Substitutions in a minibinder against an anti-sigma factor antagonist

The target was the anti-sigma factor antagonist of Krasilnikovia cinnamomea, possibly one domain of it: MPDVCPPLHVDVRRTASVTTVVIAGEVDQVTSAEMSKAVAGVLQEDRNSHVVLDLGNVTFLDSSGIRALVICRGDAEQLGIRLEIRPVHDRVRRVLHVCGLEDLFHLPAA

The starting minibinder was: SNYYFENLSEEEKRSVPEIVEKLKESPNLEETVEEMERLASAGDDPGSRFLRAIVDALREIIAKRKQ

Co-folded model of the target and the binder:
Amino acid sequence: MPDVCPPLHVDVRRTASVTTVVIAGEVDQVTSAEMSKAVAGVLQEDRNSHVVLDLGNVTFLDSSGIRALVICRGDAEQLGIRLEIRPVHDRVRRVLHVCGLEDLFHLPAA
Amino acid sequence: SNYYFENLSEEEKRSVPEIVEKLKESPNLEETVEEMERLASAGDDPGSRFLRAIVDALREIIAKRKQ
């Protein structure tokens, strides 16, 4: 049996008004590019002005992950697309909280 | 000038001032800077350099407020 061990699980789900990028796993120096690529693809090809990044099953986020998220948001902003994170795993929320970045991604009040 | 900021990509350079503007009025600014510095690893990877650019800008603001 092949050993399938992808760095992240990525799924894109579309409705008429919202596109959701679902990420699962750990976002770090090795994997952050895969998340960035998925978001960039959605921003380039999707007509929705609202993109949700579902990080409910992302259990780890370091400086590389933070950088990737901020760049993704910046790219969305340039295109007039609202990028928000919901849901978010408690560990990722804590990282964003201690860095003062919760409002940048429209995280709901805890 | 801020060494880490000058060496960022153009995408990063657009984001850093916005983040700095949002954070500079935080009631927990010094704690936030300390936490960001901890997340910036000892390495020289793009994520660490990105966070250090933010940290350096915020520390300059803190220092000016103490003058």

All structures and outcomes here come from predictions, and no affinity was measured.

The binder mutant p.Ser15Gly + p.Met36Ile was favored by the calculation over the start and became the running best. In binder helix 2, Gly15 grazed target Val70, as serine had. In helix 3, the branched Ile36 rested against target Val98, whereas methionine had met Cys99. Binder Ile19 also gained target Leu101, so a better hydrophobic fit may have helped, though neither substitution was tested alone.

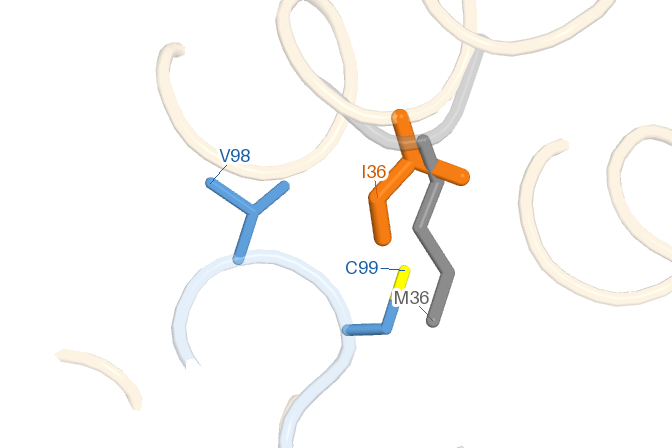
Binder p.Met36Ile near target Val98 and Cys99, with the old side chain gray, the new one orange and target residues blue. Dashes in these pictures mark polar contacts in a single prediction; a bond that most other predictions lack is treated as absent in the text.

The calculation disfavored p.Arg14Asn + p.Glu18Trp, both in helix 2. Binder Arg14 had hydrogen-bonded to target Gln78, which the shorter asparagine hardly reached. Trp18 kept contact with target Leu104 but lost glutamate's salt bridge to Arg73. Either lost polar link could have mattered.

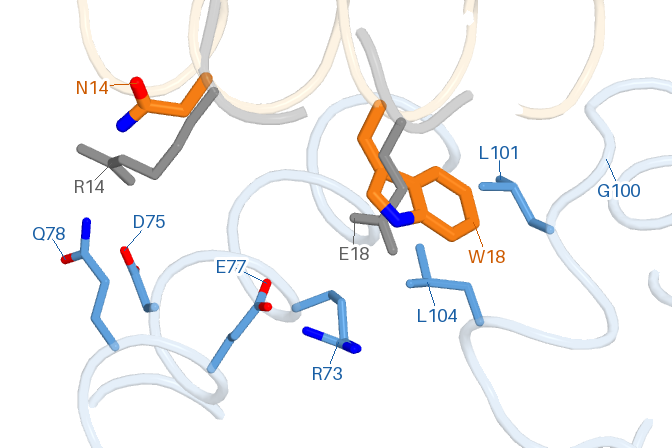
Binder p.Arg14Asn + p.Glu18Trp with target Arg73, Gln78 and Leu104.

Mutant p.Glu12Asp + p.Arg14Thr was strongly disfavored. Binder Asp12, in helix 2, preserved the salt bridge to target Arg67 but, being one carbon shorter, no longer touched Ile71. Thr14 lost target Gln78 and found no lasting partner. Reach appeared to matter along this helix.

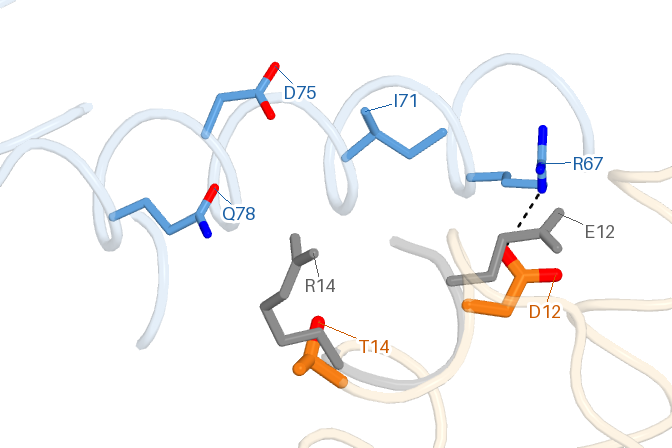
Binder p.Glu12Asp + p.Arg14Thr with target Arg67, Ile71 and Gln78.

With p.Glu11Lys + p.Leu23Lys, the binder was heavily disfavored and could not be placed reliably on the target. In helix 2, Glu11 had lain against target Ile71, and Leu23 against Cys99 and Gly100. A charge at that second, largely nonpolar site may have been costly, but the new contacts were unknown.

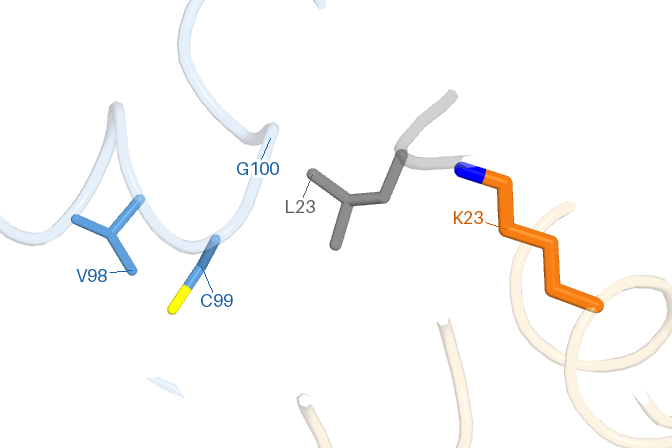
Binder p.Leu23Lys laid onto the earlier pose, near target Cys99 and Gly100.

The pair p.Leu39Ser + p.Asp45Thr was also strongly disfavored, with no dependable binding arrangement predicted. Binder Leu39, in helix 3, had lightly touched target Ser63, Ile66, Val95, Val98 and Cys99, while loop residue Asp45 had met target Gln29. A small polar serine might have left that mostly hydrophobic hollow unfilled.

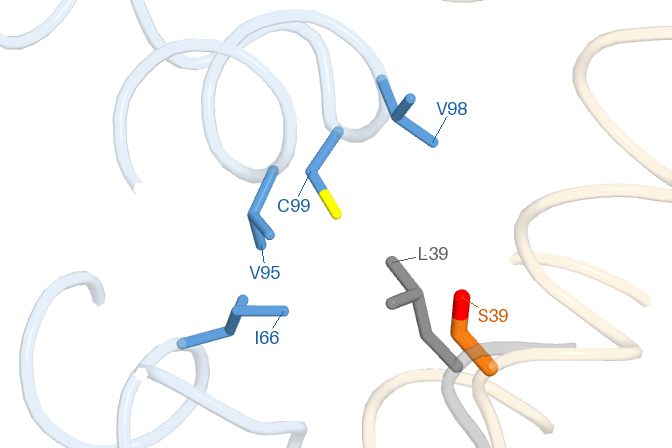
Binder p.Leu39Ser laid onto the earlier pose, near target Ile66, Val95, Val98 and Cys99.

The calculation favored p.Glu11Arg + p.Pro46Ala, which became the running best. Binder Arg11 retained the contact with target Ile71 and added a salt bridge to Asp75. In helix 4, Ala46 lay against target Arg67, as proline had. The new charge pair was a plausible cause but was not isolated, and a positive residue here had not been enough in the Lys11 and Lys23 mutant.

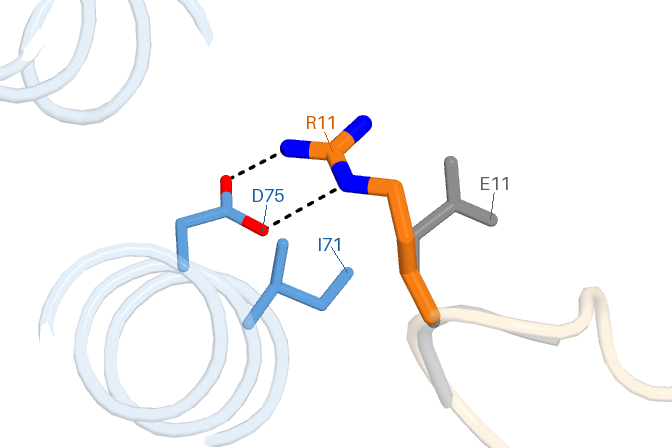
Binder p.Glu11Arg with target Ile71 and Asp75.

Mutant p.Arg11Asn + p.Ile36Arg was disfavored by a wide margin. Binder Asn11 still touched target Ile71 but offered Asp75 only a hydrogen bond, and binder Arg14 lost its own salt bridge to Asp75. Arg36 lay against target Val98 and Cys99 and hydrogen-bonded to their backbone. Those bonds apparently did not offset the lost charge pairs, or the cost of a charge on a hydrophobic patch.

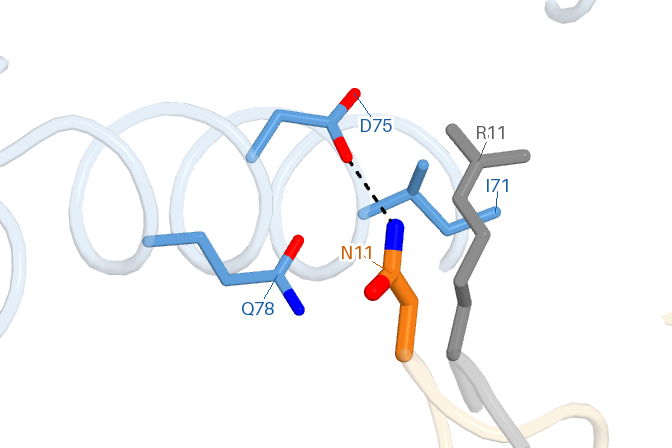
Binder p.Arg11Asn with target Ile71, Asp75 and Gln78.

The calculation was essentially indifferent to p.Phe5Tyr + p.Glu18Asp, so the running best stayed. Binder position 5, in helix 1, made no sustained target contact with either ring. Asp18 reproduced glutamate's salt bridge to target Arg73, its contact with Leu104 and its proximity to the like-charged Glu77. Charge seemed more important than length here.

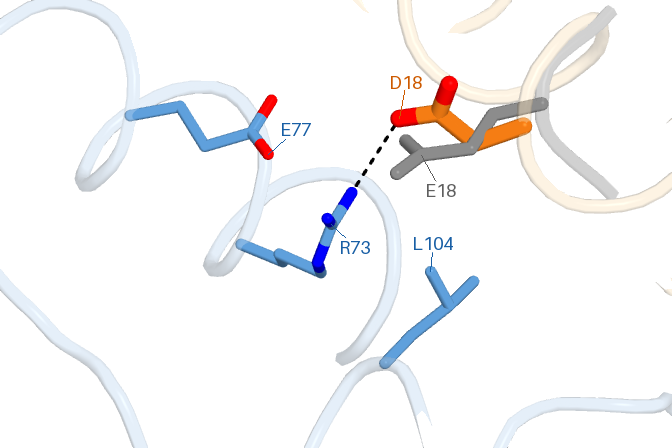
Binder p.Glu18Asp with target Arg73, Glu77 and Leu104.

Mutant p.Phe5Tyr + p.Thr32Tyr was neither favored nor disfavored, and was not kept. Binder Tyr5 again stayed off the interface. In helix 3, Thr32 had only brushed target Val98, whereas tyrosine covered Val98, Cys99 and Gly100. Binder Leu23 lost target Cys99, however, and other contacts shifted, so the ring may simply have traded one contact for another.

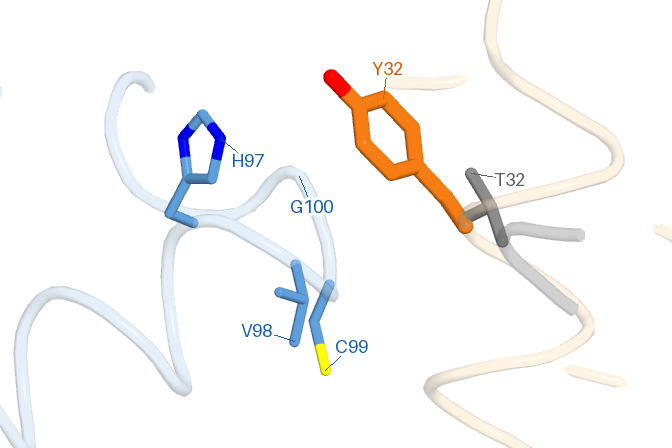
Binder p.Thr32Tyr with target Val98, Cys99 and Gly100.

The combination p.Glu18Asn + p.Leu23Glu was sharply disfavored, and its placement on the target was uncertain. It removed the binder charge that had paired with target Arg73 and introduced one where leucine had covered target Cys99 and Gly100. Either could have undermined the modelled interface.

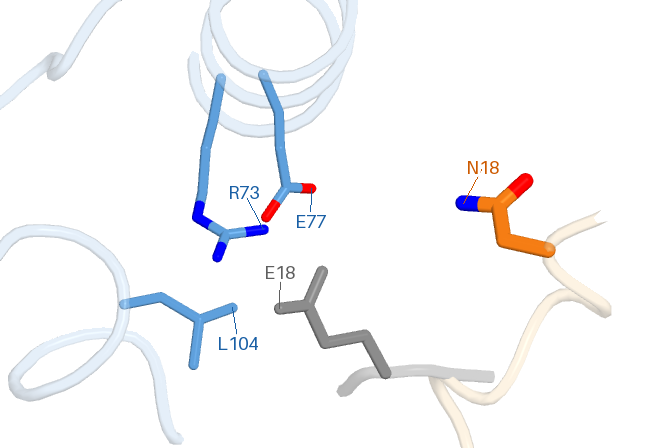
Binder p.Glu18Asn laid onto the earlier pose, near target Arg73, Glu77 and Leu104.

The calculation disfavored p.Gly15Ala + p.Ala57Leu. Binder Ala15 skimmed target Val70 just as glycine had, and position 57, in helix 4, had no persistent target contact before or after. Binder Arg11 lost target Ile71 and binder Arg14 lost target Gly74. The added methyl might have nudged helix 2, but the substituted residues' own contacts did not explain the result.

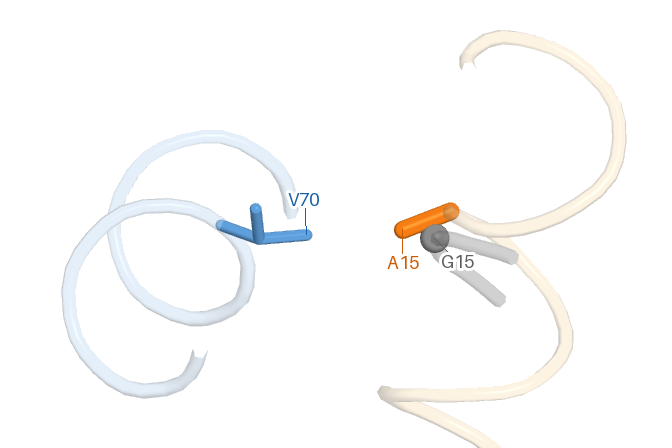
Binder p.Gly15Ala beside target Val70.

Mutant p.Gly15Ala + p.Lys22Ala was likewise disfavored. Binder Lys22, in helix 2, had formed a salt bridge with target Asp103 and lain along Leu104; alanine kept only a faint touch on Leu104. Ala15 still grazed target Val70, and binder Arg14 again lost target Gly74, so the missing bridge was only one possible cause.

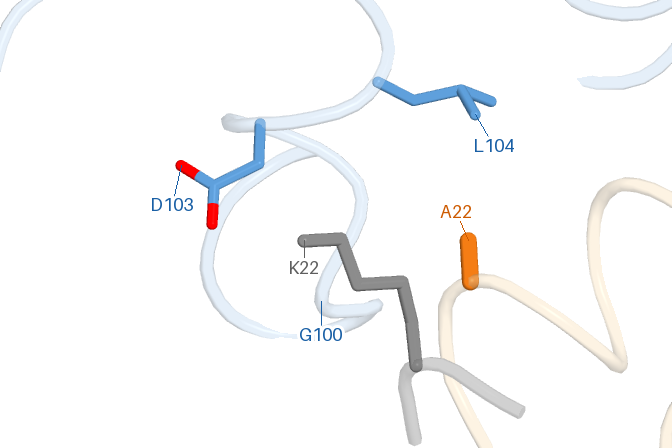
Binder p.Lys22Ala with target Gly100, Asp103 and Leu104.

The pair p.Glu18Asp + p.Phe50Trp was disfavored by the calculation. Binder Asp18 held its bridge to target Arg73 but lost Leu104. In helix 4, Trp50 added target Ile66 to phenylalanine's contacts with Arg67 and Val70, while binder Arg11 and Glu12 both lost target Ile71. Since Asp18 had been tolerated earlier, the larger ring was the likelier cause, perhaps by displacing helix 2.

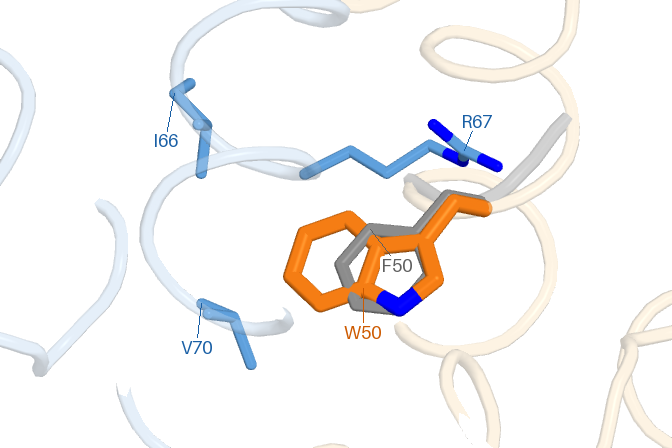
Binder p.Phe50Trp with target Ile66, Arg67 and Val70.

For p.Glu12His + p.Leu23Met, the result was strongly disfavored, without a trustworthy model of the complex. Histidine lacked the negative charge with which binder Glu12 had engaged target Arg67. Methionine kept position 23 hydrophobic but lacked leucine's branching, which may have suited target Cys99 and Gly100.

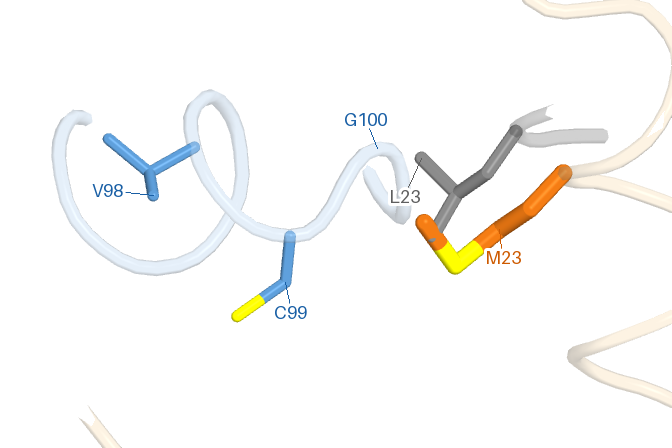
Binder p.Leu23Met near target Val98, Cys99 and Gly100.

The calculation heavily disfavored p.Arg14Val + p.Leu23Met. Binder Met23 preserved the contacts with target Cys99 and Gly100. Val14, in contrast, gave up arginine's salt bridge to target Asp75, hydrogen bond to Gln78 and contact with Gly74. That pointed toward position 14, without clearing methionine.

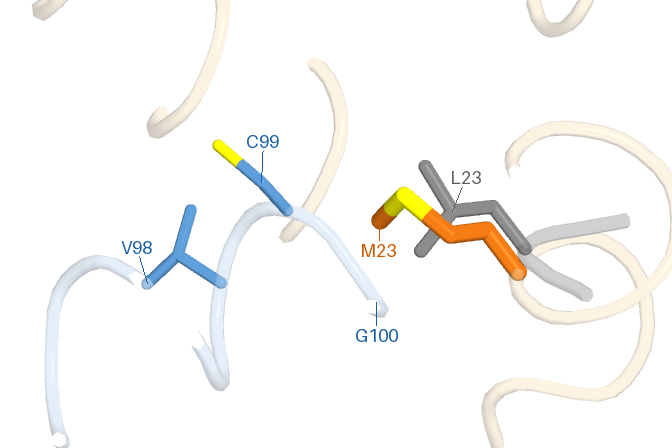
Binder p.Leu23Met with target Val98, Cys99 and Gly100.

Mutant p.Glu12Leu + p.Arg14Lys was disfavored. Binder Leu12 touched target Val70 as well as Arg67 and Ile71, but could not form the salt bridge to Arg67. Lys14 stayed positive yet held none of arginine's target contacts, suggesting that the reach and hydrogen bonding of the guanidinium group mattered beyond charge.

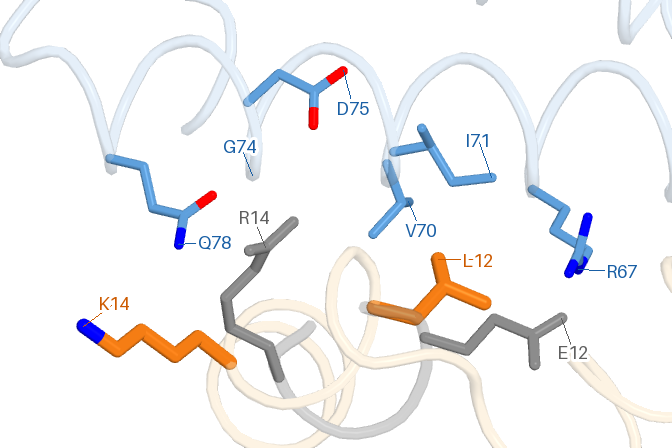
Binder p.Glu12Leu + p.Arg14Lys with target Arg67, Val70, Ile71, Asp75 and Gln78.

The overall best carried p.Glu11Arg + p.Ser15Gly + p.Met36Ile + p.Pro46Ala. It was favored over the start and had a confidently predicted interface: SNYYFENLSEREKRGVPEIVEKLKESPNLEETVEEIERLASAGDDAGSRFLRAIVDALREIIAKRKQ

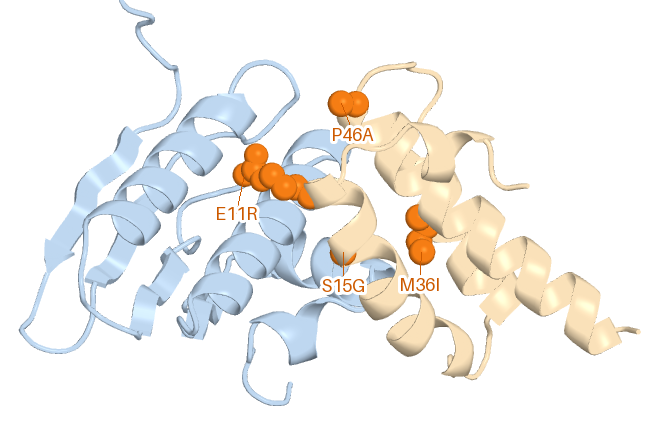
The final complex, with the target pale blue, the binder pale orange and side chains differing from the start as orange spheres.

The predictions favored a binder whose helix 2 matched the target's charges: Arg11 and Arg14 facing target Asp75, Glu12 facing Arg67, either acidic residue at 18 facing Arg73, and Lys22 facing Asp103. They also favored hydrophobic cover, with binder Ile19 and Phe50 on target Val70, Leu23 on Cys99 and Gly100, Ile36 and Leu39 on Val98, and Leu51 on Ile66. Glycine was preferred at binder position 15, and alanine was acceptable at 46.

Because substitutions came in pairs, these preferences remained inferences. The predictions argued against replacing binder Glu12, Arg14 or Leu23 even with similar residues, putting charged or polar side chains at 23, 36 or 39, and adding bulk at 15 or 50.